Mutational analysis of a minibinder against ribosomal protein bS20

The starting design was a helical minibinder of 67 residues, set against a helical, arginine-rich stretch of small ribosomal subunit protein bS20 from Opitutae bacterium.

Target sequence: MANSKSALKNARKTRARTLRNRHVKSRLKTLERQFQTCLEGKDEEAARKASAIFISALDRAAKSSIIHENKAARKKSACAKKLAAGAKTPSKSSQDKAPEETPEVTEES

Starting binder sequence: SLDKRIDNLLDILIDKLDPENIKKAESQLEDIKKEVKKSGDEDAEEYGKGDFIKAAQEIIDEAKKSS

Predicted complex (target, then binder):
């Protein structure tokens, strides 16, 4: 068995596929973490870019059967919901809120 | 980037490893090693200290002995 050229070729392909699966799973964890970090930093543009990369990787992993389609769909839905909630958070508008009350005094012009 | 180089290397390793593809795989692995050293971030460190580079090198070395 171990001396067969066909068995050695199959073992090599299996090792290479195992490396691919591990690489994809590790990349998914990193992309998810980067997206969460962008959300916590309230950088809407960075969060949108990070989510697009993560969703694309989720789709690819599901197509390759590395993760289940249901898991990919749940994570994509969660990303979209978090982006919508982040877009409504007025991080810069909160800073503008304090000086906003003075413009009403000057609007008589 | 590193992800693209890793995907390219994996495609070669999963496919047929003839002498030409072995040379391509070695070149891709060397590029990955350089990018890991240059990058220095968490993902690059995982690939540099992890089993990935070692296992990929072992696959290439086995194919060289067979070819």
């Amino acid at each position: 068995m171990a001396n067969s050229k066909s068995a050695l070729k199959n073992a090599r392909k299996t090792r290479a596929r195992t490396l691919r699966n591990r690489h994809v799973k590790s990349r998914l964890k990193t992309l998810e973490r980067q997206f969460q970090t962008c959300l916590e930093g309230k950088d809407e543009e960075a969060a949108r870019k990070a989510s697009a990369i993560f969703i694309s990787a989720l789709d690819r992993a599901a197509k390759s059967s590395i993760i289940h389609e249901n898991k990919a769909a749940r994570k994509k839905s969660a990303c979209a919901k978090k982006l919508a909630a982040g877009a409504k958070t007025p991080s810069k508008s909160s800073q503008d809120k304090a000086p906003e009350e003075t413009p009403e005094v000057t609007e008589e012009s | 980037s590193l992800d693209k180089r890793i995907d390219n290397l994996l495609d070669i390793l999963i496919d047929k490893l003839d002498p030409e593809n072995i040379k391509k795989a070695e070149s891709q692995l060397e590029d990955i090693k350089k990018e890991v050293k240059k990058s220095g971030d968490e993902d690059a460190e995982e690939y540099g200290k992890g089993d990935f580079i070692k296992a990929a090198q072992e696959i290439i070395d086995e194919a060289k002995k067979s070819s």

All structures and binding effects here were computed, and experiments might show otherwise. Along the binder's first helix, D3 and D7 met target R27, I6 lay against target H23, L10 against target L19 and R20, and I14 against target A16 and R17. Binder L17, in the following loop, reached target R12. From the third helix, D43 and Y47 hydrogen-bonded to target T30 and H23, respectively. From the fourth, F52 and A55 covered target L19, and I59 lay along target R12 and R15.

All mutations were in the binder. Each mutant was built on and compared with the best design so far, called the template.

The first mutant, L10V+I59Y, changed the leucine over target L19 and R20 and the isoleucine beside target R12 and R15. The pair was predicted to disfavor complex formation strongly, and no reliable binding arrangement emerged. Valine may have fallen short of the target, or tyrosine may have crowded it, but the effects could not be separated.

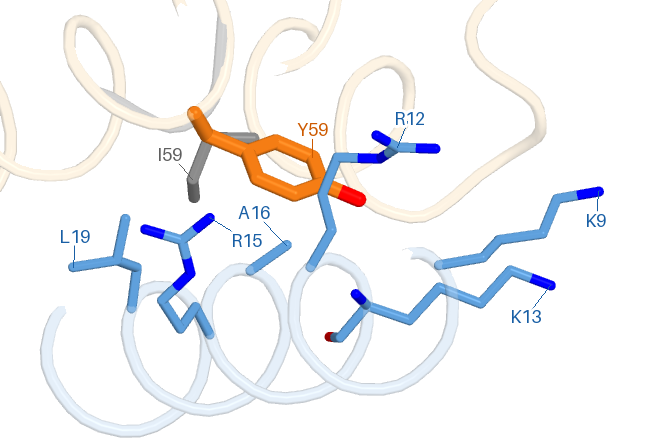
I59Y, laid onto the template's pose near target R12, R15, A16 and L19, with the old side chain in gray, the new one in orange and target residues in blue. Here and below, any dashes link polar atoms that lie close in one sampled model; the description keeps to bonds found in a majority of the models.

D43N+F52N altered the third-helix hydrogen bond to target T30 and the fourth-helix ring against target L19. The modelled interface bound worse, and the binder's placement became uncertain. A small amide is poorly suited to covering a leucine, which may have mattered, although D43N was not excluded as a cause.

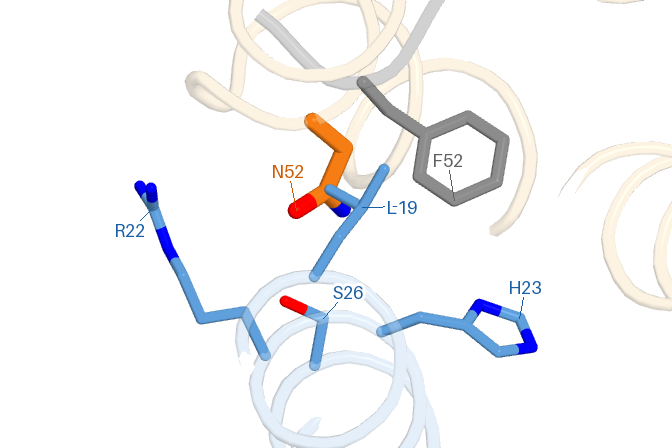
F52N with target L19, R22, H23 and S26.

D3Q+L10G replaced two first-helix residues, which had touched target R27 and target L19 and R20, respectively. Predicted affinity was severely compromised, with no dependable model of the complex. Glycine offers no side chain for burial and tends to destabilize helices. Both mutants that shortened L10 had now fared badly, though each carried a second change.

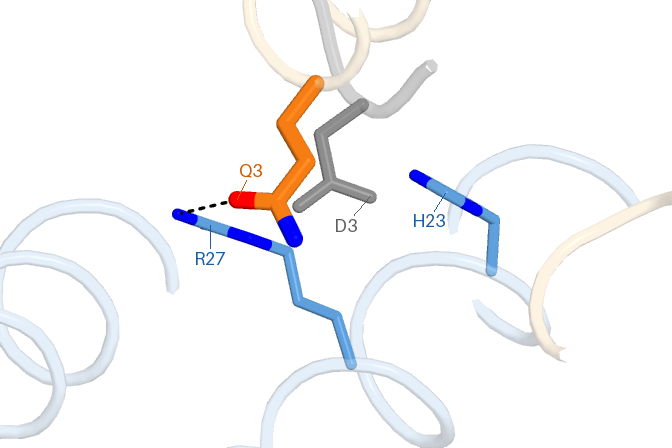
D3Q with target H23 and R27.

In D3N+E58I, the aspartate against target R27 was changed together with a fourth-helix glutamate that only grazed target R15. This mutant was predicted to engage the target far less strongly than the template did, and it found no well-defined position. Removing acidic groups may have reduced attraction to the basic site, but the modest original contacts did not explain so large a loss.

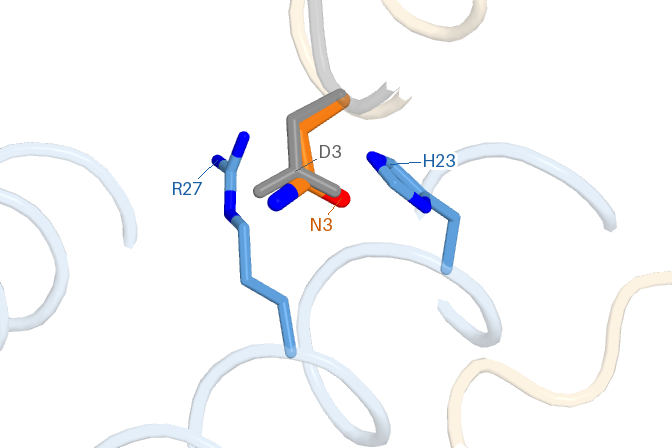
D3N, laid onto the template's pose, with target H23 and R27.

L10Y+E42V put an aromatic ring in place of the leucine on target L19 and R20, and replaced a third-helix glutamate in marginal contact with target R33. The combination was predicted to disfavor complex formation. Y10 retained target R20 but not L19, while V42 met target T30 and Q34. Elsewhere, binder D3 formed a salt bridge with target R60, binder D43 touched target R27, and binder K16 came close to the like charge of target K9. That repulsion and poorer coverage of L19 may have outweighed the gains.

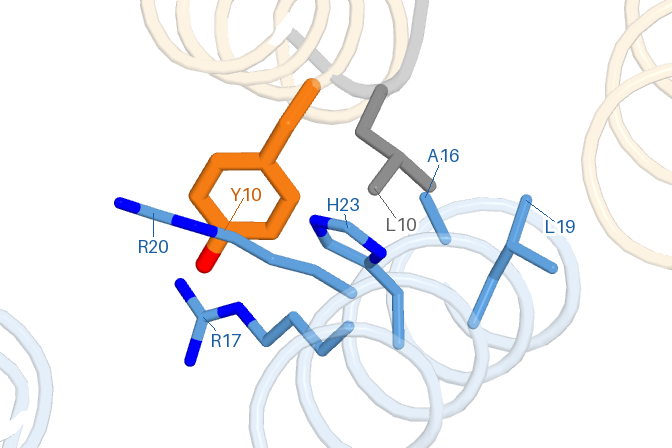
L10Y with target A16, R17, L19, R20 and H23.

E42K+E62V removed two peripheral glutamates, one skimming target R33 and the other target R12 and R15. The computed interface bound about as well as before, and the template was retained. Neither new residue kept a persistent contact, suggesting that these acids contributed little in the starting design.

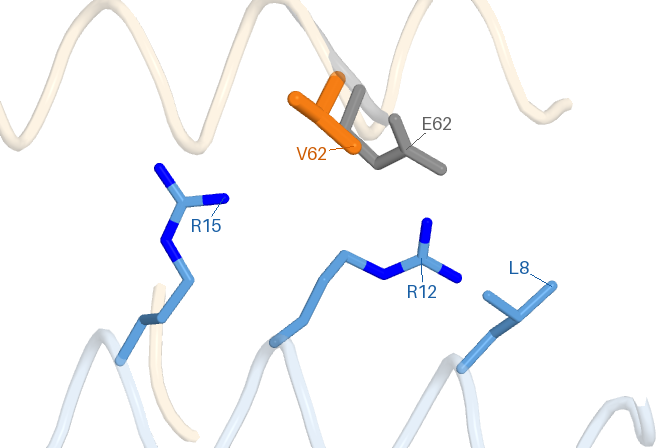
E62V with target L8, R12 and R15.

D7S+Y47R changed the residues that made a salt bridge with target R27 and a hydrogen bond with target H23. Predicted affinity was essentially conserved, and the mutations were not kept. Neither S7 nor R47 maintained contact with the target. The original polar interactions appeared dispensable, perhaps because water competes well for such groups.

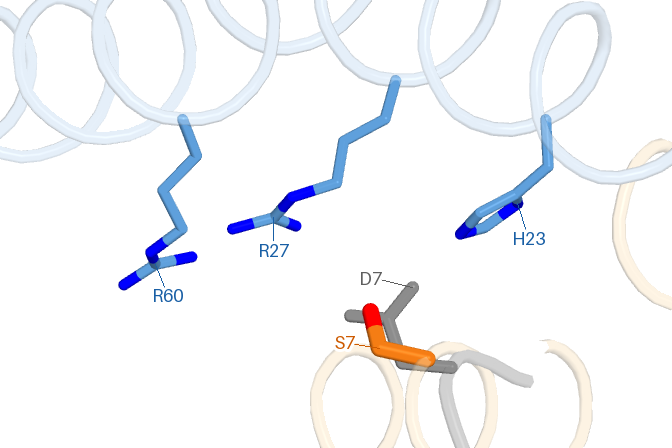
D7S with target H23, R27 and R60.

D3Y+D7L+D43N replaced both first-helix aspartates at target R27, along with the aspartate bonded to target T30. In the model, this mutant engaged the target more strongly, and it became the template. Y3 lay against target H23 and R27 and made a backbone hydrogen bond with H23. L7 settled against target R20 and H23, whereas N43 no longer held the target. Histidine rings and the carbon chains of arginines offer surface for nonpolar burial, which plausibly accounted for the gain, though no mutation was tested alone.

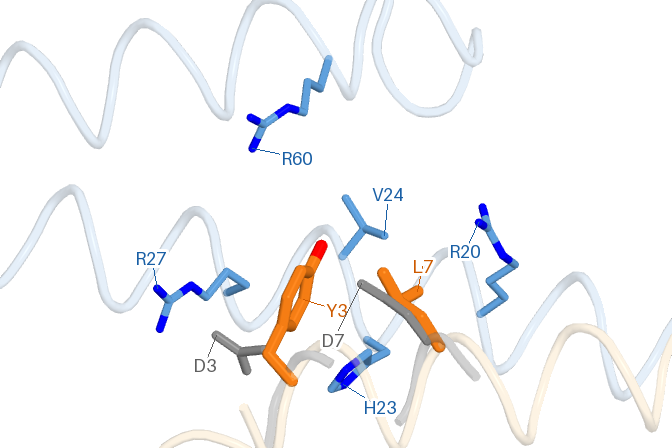
D3Y and D7L with target R20, H23, V24 and R27.

In this template, binder D11 formed a salt bridge with target R20, and binder I14 lay over target A16, R17 and R20. D11R+I14V changed both and was predicted to disfavor complex formation. R11 made no lasting contact, V14 reached only target A16, and binder L7 lost its hold on target R20 and H23. A positive charge near R20 and a shorter side chain at position 14 could each have loosened the first helix from the target.

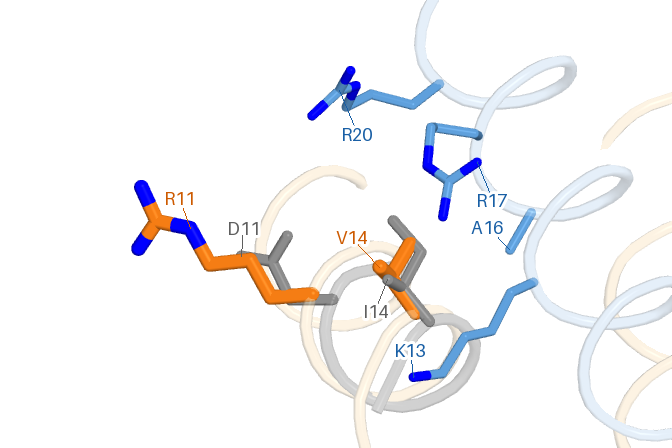
I14V and D11R with target K13, A16, R17 and R20.

A56G+A63F altered two fourth-helix alanines that lightly touched target L19 and R12, respectively. The modelled interface bound much worse, and no trustworthy pose was obtained. Glycine may have weakened the helix, or phenylalanine may have been too bulky for the space beside target R12.

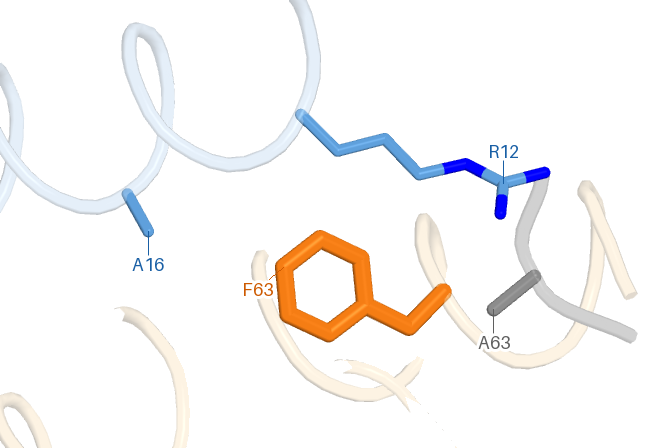
A63F with target R12 and A16.

D11Q+K16D neutralized the partner of target R20 and reversed the charge of a loop lysine that had no regular target contact. Predicted affinity was improved, and both mutations passed into the template. D16 formed a salt bridge with target K13, binder A63 came to rest against target R12, and Q11 only brushed target R20. Placing an acid opposite a target lysine probably helped. The salt bridge at position 11 was evidently expendable in this combination.

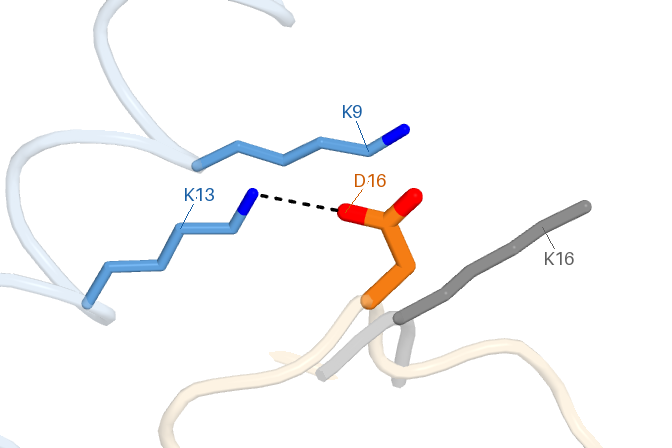
K16D with target K9 and K13.

I6V+L7T+D16N changed the first-helix residues lying against target H23 and R20, as well as the loop aspartate paired with target K13. The mutant was predicted to engage the target less strongly than the template did. V6 still touched target H23 and T7 hydrogen-bonded to it, but T7 did not cover target R20, and N16 made no stable contact. The added hydrogen bond apparently did not repay the lost nonpolar contact and salt bridge.

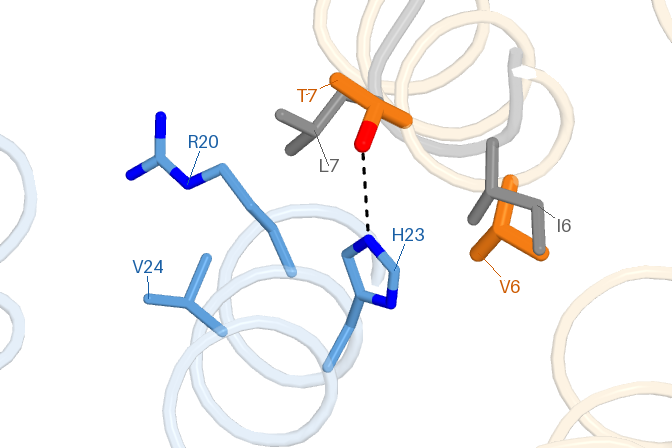
L7T and I6V with target R20, H23 and V24.

L7M+K38A+S39G replaced the leucine on target R20 and two second-helix residues that did not engage the target. These changes were predicted to disfavor complex formation. M7 spread over target R20, H23 and V24, but binder Y3 lost its backbone hydrogen bond with H23, and positions 38 and 39 remained out of contact. Methionine may have displaced its neighbor despite its wider reach, although an effect of the other mutations on the fold was also possible.

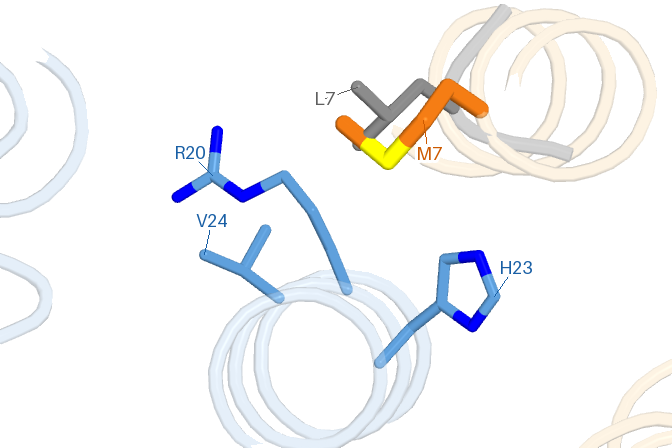
L7M with target R20, H23 and V24.

F52K+S66D changed two fourth-helix residues. By this stage F52 no longer touched the target consistently, while S66 hydrogen-bonded to target R12. The computed interface bound better, and this mutant became the template. K52 lay alongside target H23 and hydrogen-bonded to it, and D66 formed a salt bridge with target R12. Lysine's long chain and polar tip seemed to suit the histidine, and aspartate complemented the arginine's charge, so either or both may have contributed.

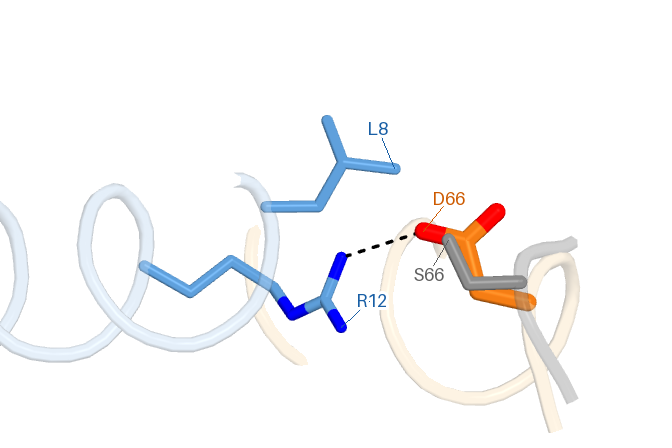
S66D with target L8 and R12.

Y47L+K52T+E62Q replaced the tyrosine and lysine contacting target H23 and a glutamate that now formed a salt bridge with target R15. Predicted affinity was greatly compromised, and the binder shifted on the target. L47 lost contact, T52 hydrogen-bonded to target Q34, and Q62 lay loosely near target H23, S26 and R27. Binder Y3, L7 and L10 also lost interactions with H23. Changes at positions 47 and 62 had been tolerated in the starting design, so the cause may have been K52T or the removal of several supports at once.

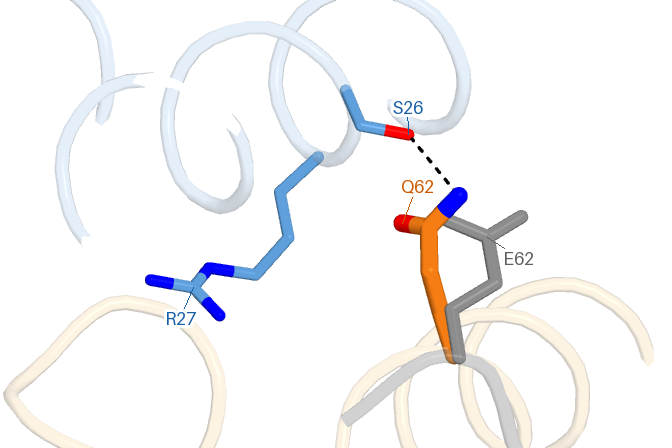
E62Q with target S26 and R27, the template being laid onto the mutant's pose.

Y3D+K52F restored the starting residues at two positions that both touched and hydrogen-bonded to target H23, with Y3 also lying against target R27. In the model, the mutant engaged the target less strongly than the template did. D3 hydrogen-bonded to H23 and formed a salt bridge with R27, and F52 returned to target L19. However, binder L7 lost target R20, binder L10 lost H23, and binder E46 lost a salt bridge with R27. Close enclosure of H23 thus appeared more valuable than the contacts that replaced it.

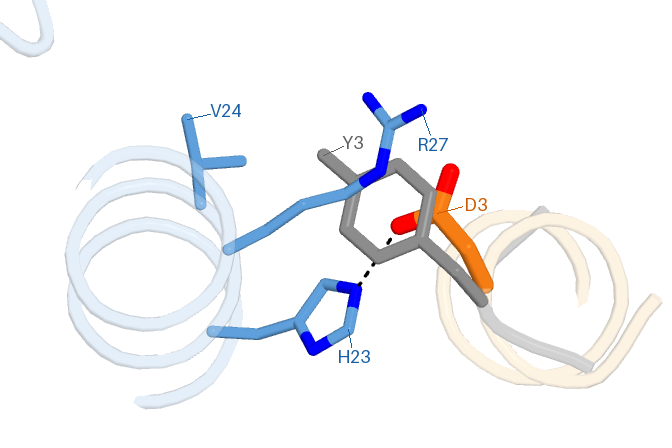
Y3D with target H23, V24 and R27.

I14M+D18T changed the isoleucine over target A16, R17 and R20 and a loop aspartate without a sustained target contact. The pair was predicted to disfavor complex formation strongly, leaving the binding geometry unresolved. The contacts gave no explanation, and either a poor methionine fit or a disturbed loop was conceivable.

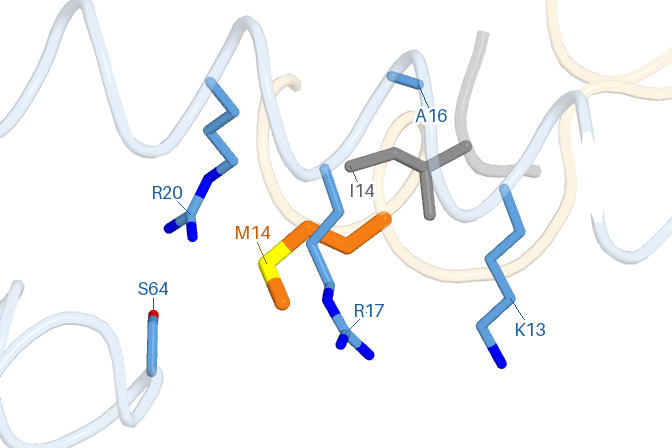
I14M with target K13, A16, R17 and R20.

I6V+S39G shortened the isoleucine against target H23 and changed a second-helix serine that did not engage the target. The modelled interface bound no differently to any clear degree, and the template was retained. V6 kept its contact with H23 and G39 made none, although binder E46 lost its salt bridge with target R27. This tolerance suggested that the earlier losses involving I6V or S39G arose mainly from the accompanying mutations.

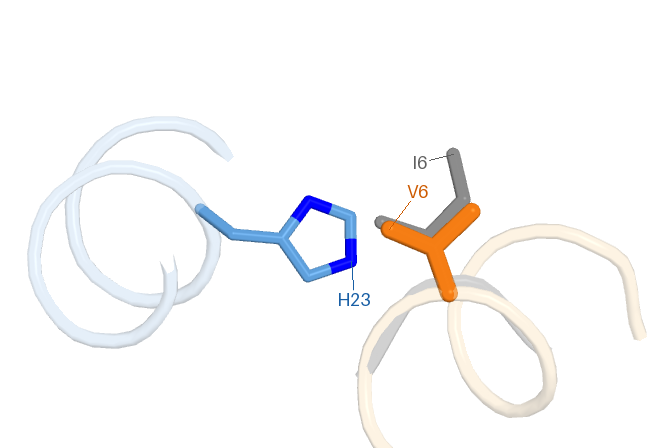
I6V with target H23.

I14M+S67Q paired methionine at the position covering target A16, R17 and R20 with a change to the terminal serine, which had no stable contact. Predicted affinity was approximately conserved, and the mutations were not adopted. M14 covered the same target residues and Q67 stayed free, while binder Y47 lost contact with target H23. Methionine could therefore be accommodated, which pointed to D18T, alone or in combination, as the source of the earlier loss.

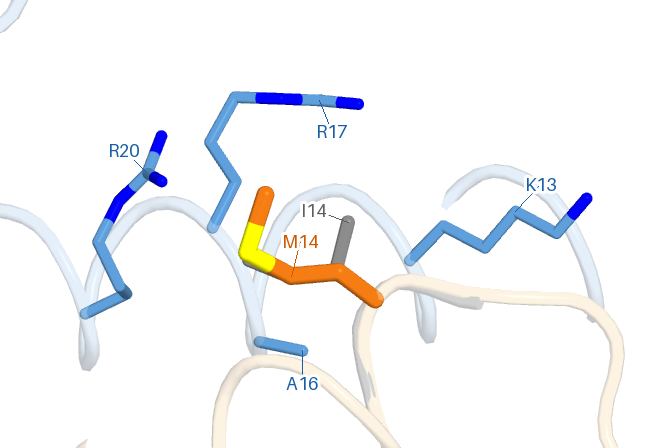
I14M with target K13, A16, R17 and R20.

The best design overall was the template established by F52K+S66D, which carried D3Y+D7L+D11Q+K16D+D43N+F52K+S66D relative to the start. It was predicted to bind far better than the starting design, with a confidently modelled interface.

Final binder sequence: SLYKRILNLLQILIDDLDPENIKKAESQLEDIKKEVKKSGDENAEEYGKGDKIKAAQEIIDEAKKDS

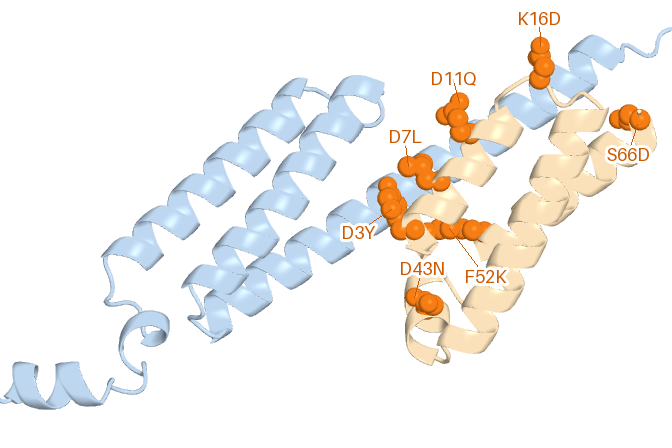
The whole final complex, with the target in pale blue, the binder in pale orange and the side chains that differ from the start as orange spheres.

Taken together, the predictions favored a largely nonpolar first-helix face along target A16 to R27. This comprised tyrosine at binder position 3, isoleucine or valine at 6, leucine at 7 and 10, and isoleucine or methionine at 14. Target H23 was central, surrounded by the first helix together with binder Y47 and K52. On the fourth helix, binder A55 covered target L19, while I59 and the small A63 fitted against the region around target R12. Acidic side chains were favored around this core, with binder D16, E62 and D66 paired with target K13, R15 and R12, respectively. Binder E46 also paired with target R27, although that bridge appeared dispensable.

The predictions did not favor an acid opposite every arginine, since the design improved when positions 3, 7 and 11 lost theirs. They argued against replacing L10, shortening I14, placing arginine at 11, introducing bulky rings at 59 or 63 or glycine at 56, changing loop residue D18, or stripping several contacts from target H23 at once. Because every mutant combined changes, these preferences for individual positions remained inferences.